# Mutating an antibody Fv against a HicB-like antitoxin

The target was the HicB-like antitoxin of toxin-antitoxin system domain-containing protein from the TACK group.

Target sequence: MALRVGVIMHRDGDWYVAIDPITGVASQGKSIDEALRNFQEAFELWFENAESWERERAVKGEPVATMVVEIKI

Starting Fv: VH: EVQLVESGGGLIQPGGSLRLSCAASGLFLRLQYMHWVRQAPGKGLEWVSVLRNDGRTYYADSVKGRFTISRNNSKNTLYLQMNSLRAEDTAIYYCARQYSRGRLSWGQGTLVTVSS VL: DIQMTQSPSSVSASVGDRVTITCRASQGISNFLAWYQQKPGKAPQLLIYAASTLESGVPPRFSGSGSGTDFTLTITSLQPEDFASYYCQQGYGSPPLTFGGGTKVEIK

The predicted pose of the binder on its target:
């Protein structure tokens, strides 16, 4: 069964960082594709080691969208 | 490319203290499950400790209360503080990054010798 | 803790031989089993993970099999660079990670 996970992507220097805000799982790569592949790997590692309440929270969450919003400051 | 480079090993007397470092490049250590694994001369591999990305730590029974794993995120460096050292702690100490299915990627190791 | 029993402890073999190394876990570990090669004075290098998946760049003469408690590493045609020590490692669930006792593959 495949789990759907919402991922936020941002740059940190030359790196792309992918984060799931529900679980706090994050990973990095030199490209968006690499960061997402590494994120999948990191999420699998986290899931293998998570307690059942942590797994339930991850499964229960339903991703809808991620967006970039401009804030005037 | 990920690189892990251990340092801080050396000769120390029993009861002494030593801090090992593992400098990382090519990854953010704060995002990883990082391990120390040791190998006594001519012997097999022995897991020592893990620091998970959420800050949880676990230790082998043989080192609990004596060793502390930690990291400095701004320096991207993992540490192993070793106190009350014993002859049986003599080993090459490797830092290692864990991937899914429990597999590890290893640094080069640093030698710790505990001897009178 | 999950104990890993690895055998044999050493193998004396010739180039071209088939070498089989086994690893048994004290309880089920699914396919969370890795194999490492270690040459003298060097860090271990990953060969196989998830029991049977070859790490990138590993020659196809290496293969892994098994699930649950019984696992095997096979080298189908031993090459000069394969004389080394080999370790299995489980990574199932909670720490600690544990290793087999190792197998030294030596030239006959």
């Amino acid at each position: 069964m495949a789990l759907r996970v919402g991922v936020i992507m941002h740059r940190d220097g030359d790196w792309y960082v992918a984060i799931d805000p529900i679980t706090g799982v994050a990973s990095q790569g030199k490209s968006i594709d690499e960061a997402l592949r590494n994120f999948q790997e990191a999420f699998e590692l986290w899931f293998e080691n998570a307690e059942s309440w942590e797994r339930e929270r991850a499964v229960k969450g339903e991703p809808v969208a991620t967006m970039v919003v401009e804030i005037k400051i | 490319e990920v690189q892990l480079v251990e340092s801080g090993g050396g000769l120390i007397q029993p009861g002494g203290s030593l801090r090992l470092s593992c400098a990382a490049s090519g990854l953010f250590l704060r995002l990883q499950y990082m391990h120390w694994v040791r190998q006594a001369p001519g012997k097999g591999l022995e897991w020592v400790s893990v620091l998970r990305n959420d800050g949880r730590t676990y230790y082998a029974d043989s080192v609990k209360g004596r060793f502390t794993i930690s990291r400095n995120n701004s320096k991207n460096t993992l540490y192993l503080q070793m106190n009350s050292l014993r002859a049986e702690d003599t080993a090459i100490y490797y830092c290692a990054r864990q991937y899914s299915r429990g597999r590890l990627s290893w640094g080069q190791g640093t030698l710790v010798t505990v001897s009178s | 803790d999950i104990q890993m029993t690895q055998s044999p402890s050493s193998v004396s073999a010739s180039v071209g031989d088939r070498v089989t190394i086994t690893c048994r876990a004290s309880q089920g570990i699914s396919n969370f089993l890795a194999w490492y090669q270690q040459k003298p004075g060097k860090a271990p290098q990953l060969l196989i993970y998830a029991a049977s998946t070859l790490e990138s760049g590993v020659p196809p003469r290496f293969s892994g099999s098994g699930s649950g408690t019984d696992f095997t590493l096979t080298i189908t045609s031993l090459q000069p660079e394969d004389f080394a020590s080999y370790y299995c490692q489980q990574g199932y669930g909670s720490p600690p990670l544990t290793f087999g006792g190792g197998t030294k593959v030596e030239i006959k």

None of these antibodies was made or assayed, so every structure and binding effect described is a prediction.

Variant 1. The first entry paired H:Y33F in CDR-H1 with H:Q98R in CDR-H3 (H: and L: mark the antibody's heavy and light chains, each numbered sequentially). Verdict: a weaker predicted binder. One mutation removed a ring hydroxyl, and the other replaced a neutral amide with a positive charge. Neither this variant nor the starting Fv could be placed reliably on the target, so contacts could not explain the loss.

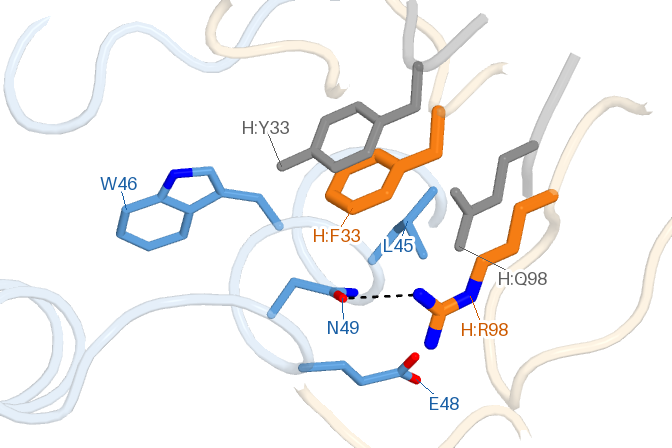
H:Y33F and H:Q98R with target L45, W46, E48 and N49, showing old side chains in gray, new ones in orange and target residues in blue. In every panel, a dashed line is a polar contact in that particular model; a bond that most other predictions lack is treated as absent in the text.

Variant 2. H:R52P in CDR-H2 was worth a look, because it impaired predicted binding. Proline removed a charged hydrogen-bond donor and may have constrained the loop, but the binding position remained too uncertain to test either explanation.

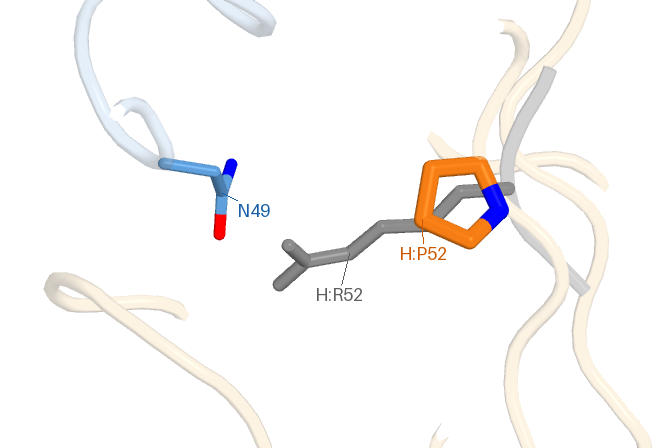
H:R52P with target N49.

Variant 3. It seemed that H:L31F in CDR-H1 with H:Q98E in CDR-H3 bound less strongly in the model than the starting Fv. The pair added an aromatic ring and a negative charge. Their effects could not be separated, and there were no dependable contacts to inspect.

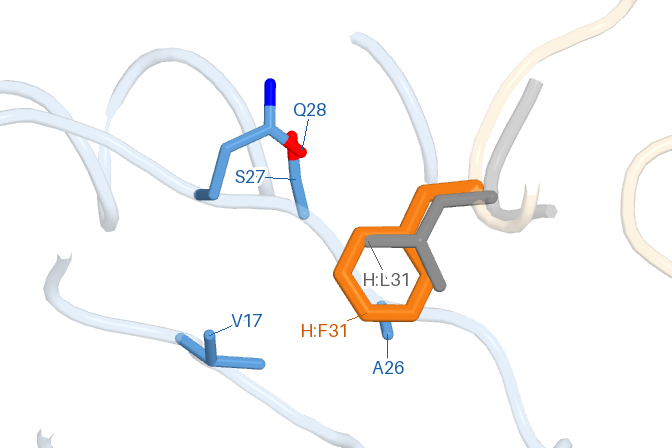
H:L31F with target V17, A26, S27 and Q28.

Variant 4. Next came H:G26K in CDR-H1. Verdict: impaired predicted binding. Replacing glycine with a long, charged residue may have restricted the backbone, though no trustworthy complex emerged to support that guess.

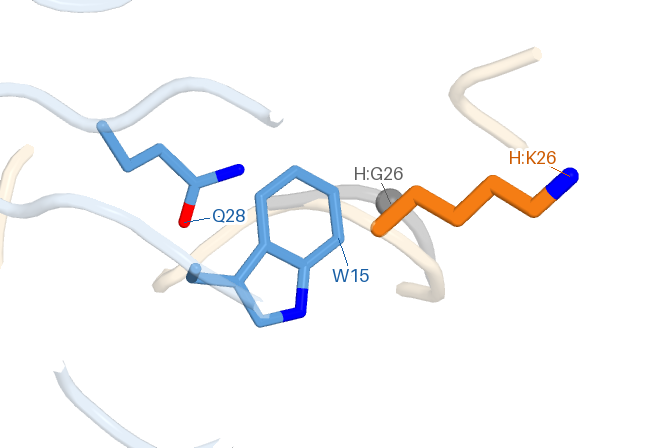
H:G26K with target W15 and Q28.

Variant 5. H:L31F with H:G102D merited attention, because the pair lowered predicted affinity. This time the CDR-H1 phenylalanine accompanied an acid in place of a flexible CDR-H3 glycine. The antibody's placement was again unresolved, as was the cause.

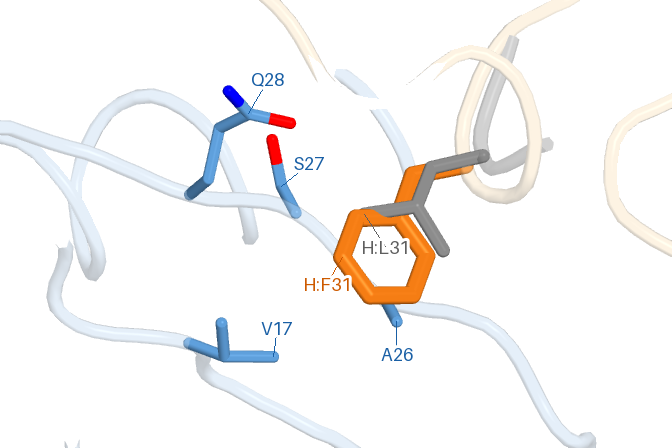
H:L31F with target V17, A26, S27 and Q28.

Variant 6. H:R56D in CDR-H2 with H:Y99K in CDR-H3 appeared to weaken computed binding. The first reversed a charge, and the second exchanged an aromatic ring for a flexible, positive side chain. Neither could be assigned a target partner with confidence.

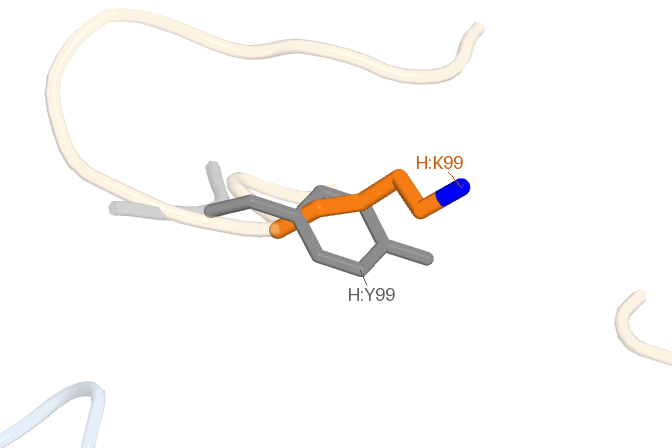
H:Y99K, with the old binder laid onto the new pose and no target residue close enough to draw.

Variant 7. This entry combined H:S100G and H:R103S in CDR-H3. Verdict: a poorer predicted binder. Both shortened side chains, and one removed a positive charge, but the uncertain docking offered no explanation. The starting Fv remained the best design so far.

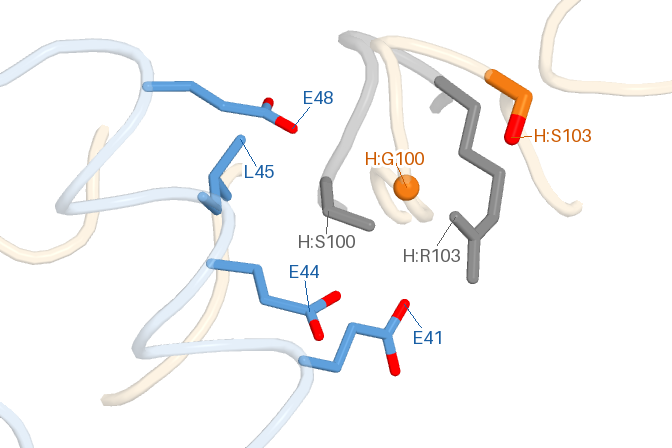
H:S100G and H:R103S with target E41, E44, L45 and E48.

Variant 8. H:F28L in CDR-H1 with H:S100N in CDR-H3 deserved a look, because the pair improved predicted binding. The Fv now took up a credible position. H:L28 lay against target strand residues W15 and Q28. H:N100 nestled against target helix residues E41, E44 and L45, forming a backbone hydrogen bond to E41 and another hydrogen bond to E44. Leucine plausibly suited the nonpolar tryptophan surface, and asparagine's amide the acidic helix, but neither mutation could be credited alone. Both were carried forward.

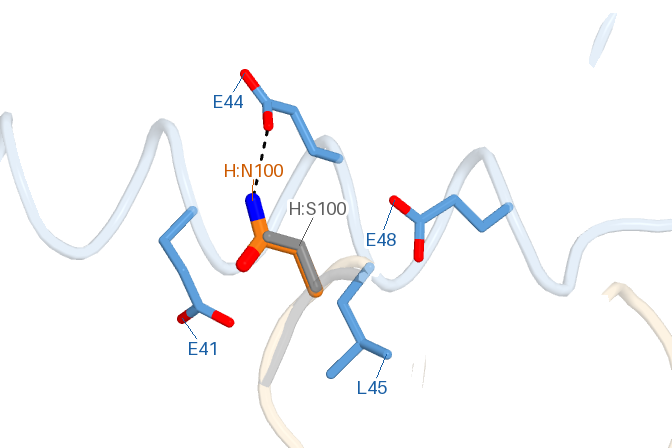
H:S100N with target E41, E44, L45 and E48.

Variant 9. It seemed that H:L31F with L:S94G in CDR-L3 bound more strongly in the model than the best design so far. H:L31 had contacted target A26, S27 and Q28. Phenylalanine kept the first two and traded Q28 for V17, perhaps a better hydrophobic match. L:G94 grazed target N49, where serine had made no consistent contact. H:L31F had also appeared in two losing variants, so any benefit may have depended on the surrounding sequence, or the gain may have come from L:S94G. Both mutations were kept.

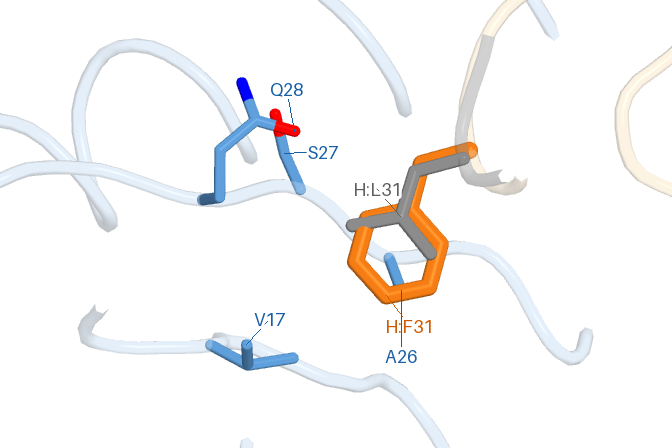
H:L31F with target V17, A26, S27 and Q28.

Variant 10. The next entry was H:Y99F in CDR-H3 with L:F32Y in CDR-L1. Verdict: a roughly equivalent predicted binder. The heavy-chain ring still rested on target E41, and the light-chain ring on target E48. This suggested that the rings mattered more than their hydroxyls, although opposing effects could have cancelled. Neither mutation was kept.

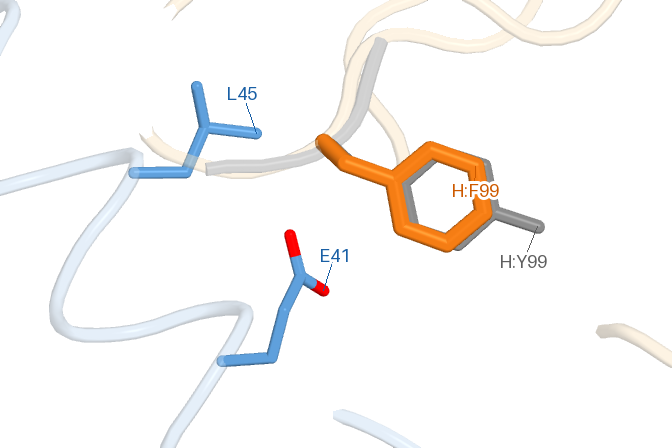
H:Y99F with target E41 and L45.

Variant 11. H:R56M in CDR-H2 with H:R97G in CDR-H3 was worth examining, because it sharply impaired predicted binding. H:R56 had formed salt bridges with target E51 and E54, and H:R97 with target E41. With both arginines gone, the Fv no longer docked convincingly. Lost charge pairing was one possible cause, and a loop loosened by glycine was another. The pair was discarded.

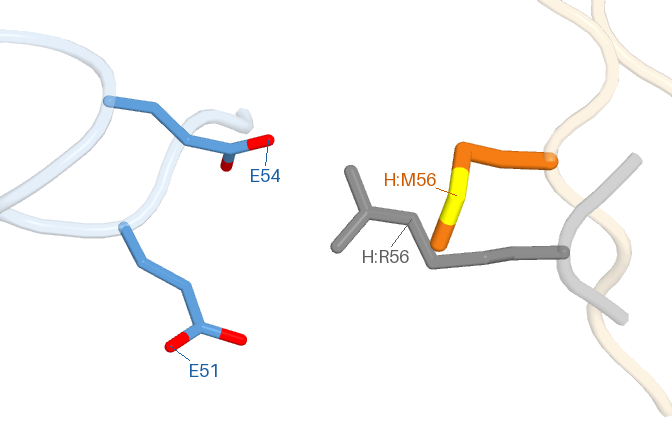
H:R56M with target E51 and E54.

Variant 12. H:N100R with L:F32K appeared to reduce predicted affinity relative to the best design so far. H:R100 preserved the asparagine's packing and backbone hydrogen bond while forming salt bridges with target E41 and E44. However, H:R97 lost its bridge to target E41, and L:K32 found no lasting contact to replace the ring's packing against target E48. The new charge pairs apparently did not repay those losses, and neither mutation was retained.

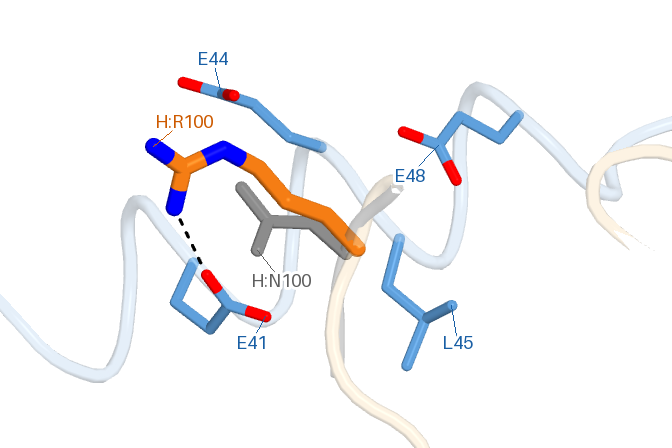
H:N100R with target E41, E44, L45 and E48.

Variant 13. This entry was H:R97K alone. Verdict: an improved predicted binder. Arginine had formed a salt bridge with target E41, whereas lysine only brushed it, so the contacts did not explain the gain. Lysine may have fitted the base of CDR-H3 better while preserving the charge. The result also suggested that this bridge was dispensable, making it a doubtful explanation for the losses in variants 11 and 12. H:R97K was carried forward.

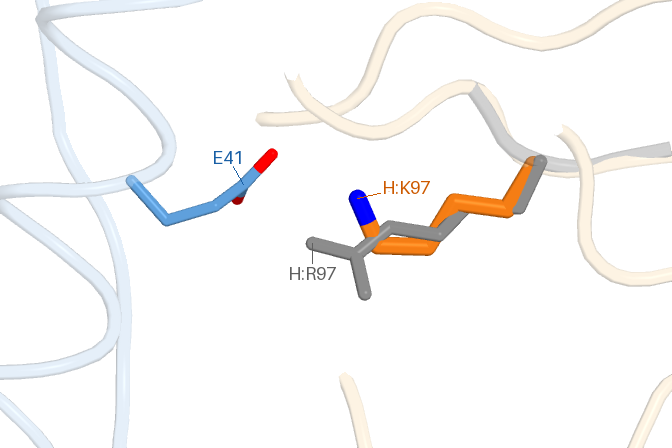
H:R97K with target E41.

Variant 14. H:K97T with H:Y99R merited a look, because it greatly weakened computed binding. Threonine gave up lysine's faint contact with target E41. H:R99 lay against that glutamate as tyrosine had, and both it and H:R103 gained salt bridges to it, but H:N100 lost its backbone hydrogen bond there. Crowding arginines around one acid, or changing the loop's base, may have displaced CDR-H3. Both mutations were dropped.

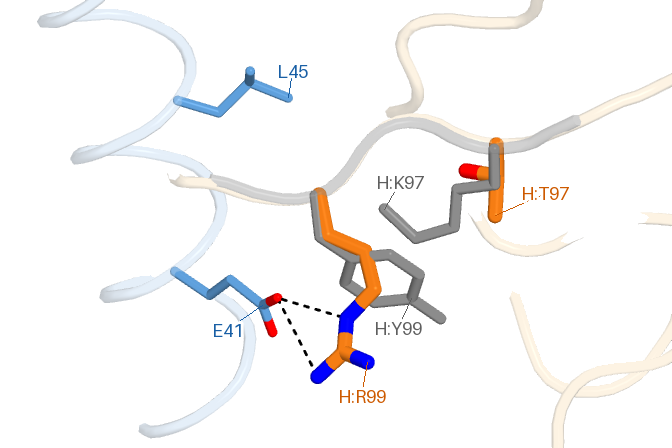
H:Y99R and H:K97T with target E41 and L45.

Variant 15. It seemed that H:R103I in CDR-H3 with L:G93Y in CDR-L3 bound far less strongly in the model than the best design so far. H:R103 had lightly touched target E41, and L:G93 target E48 and N49, but neither replacement held a contact. H:K97 gained a salt bridge to target E41, while L:Y92 took over from L:F32 against target E48. A bulky ring in place of glycine may have rearranged the light-chain loops, although the isoleucine could also have been responsible. Neither was kept.

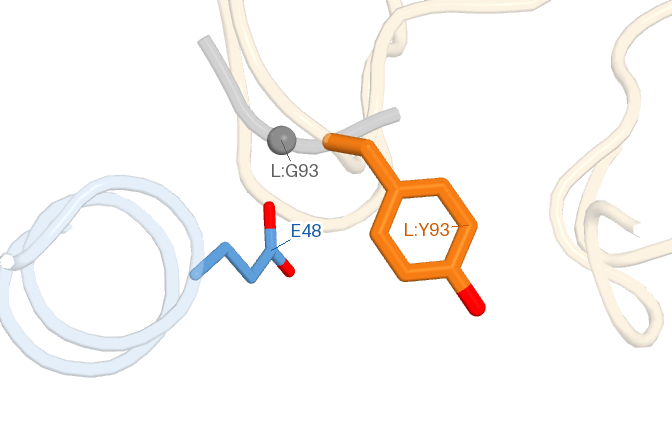
L:G93Y with target E48.

The best design overall was variant 13, carrying H:F28L, H:L31F, H:R97K, H:S100N and L:S94G. Its predicted binding was far better than that of the starting Fv, and its interface was modelled with moderate confidence.

Final Fv: VH: EVQLVESGGGLIQPGGSLRLSCAASGLLLRFQYMHWVRQAPGKGLEWVSVLRNDGRTYYADSVKGRFTISRNNSKNTLYLQMNSLRAEDTAIYYCAKQYNRGRLSWGQGTLVTVSS VL: DIQMTQSPSSVSASVGDRVTITCRASQGISNFLAWYQQKPGKAPQLLIYAASTLESGVPPRFSGSGSGTDFTLTITSLQPEDFASYYCQQGYGGPPLTFGGGTKVEIK

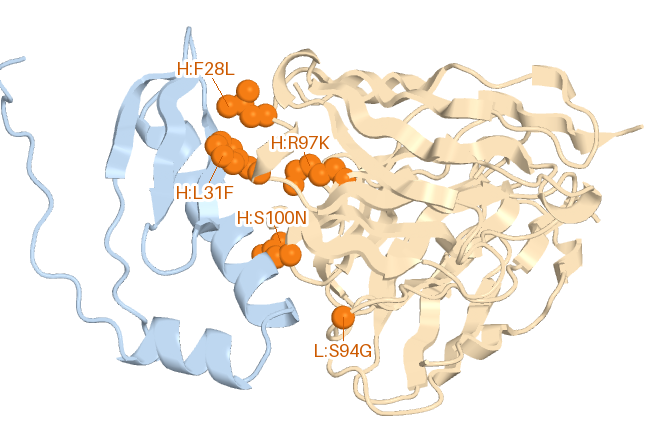
The whole final complex, with the target in pale blue, the binder in pale orange and side chains that differ from the start as orange spheres.

On the target's strands, the predictions favored hydrophobic CDR-H1 side chains: H:L28 against target W15 and Q28, with a backbone hydrogen bond to the latter, and H:F31 against target V17, A26 and S27. Beside them, H:R30 formed a salt bridge with target D12, and H:Q32 a hydrogen bond to target Q28.

On the acidic helical face, they favored packing combined with hydrogen bonds. The neutral amide H:N100 engaged target E41, E44 and L45, while aromatic rings at H:99 and L:32 covered target E41 and E48. H:Y33 and H:Q98 met target L45, H:R52 hydrogen-bonded to target N49, and H:R101 made a backbone hydrogen bond to target E48. Positive charge was retained at H:R56, paired with target E51, and at H:97, where lysine's advantage over arginine was the only gain traced to a single mutation. H:D54 remained near target E54, a possible repulsion that went untested.

The predictions disfavored proline at H:52 and lysine at H:26 in the starting Fv. Judging from paired mutations, they also argued against removing the charges at H:56 and H:97 together, replacing the rings at H:99 or L:32 with basic residues, and combining bulk at L:93 with loss of H:R103. Although this surface was acidic, variants that gained salt bridges to target E41 while losing packing or a backbone hydrogen bond were all predicted to bind less well.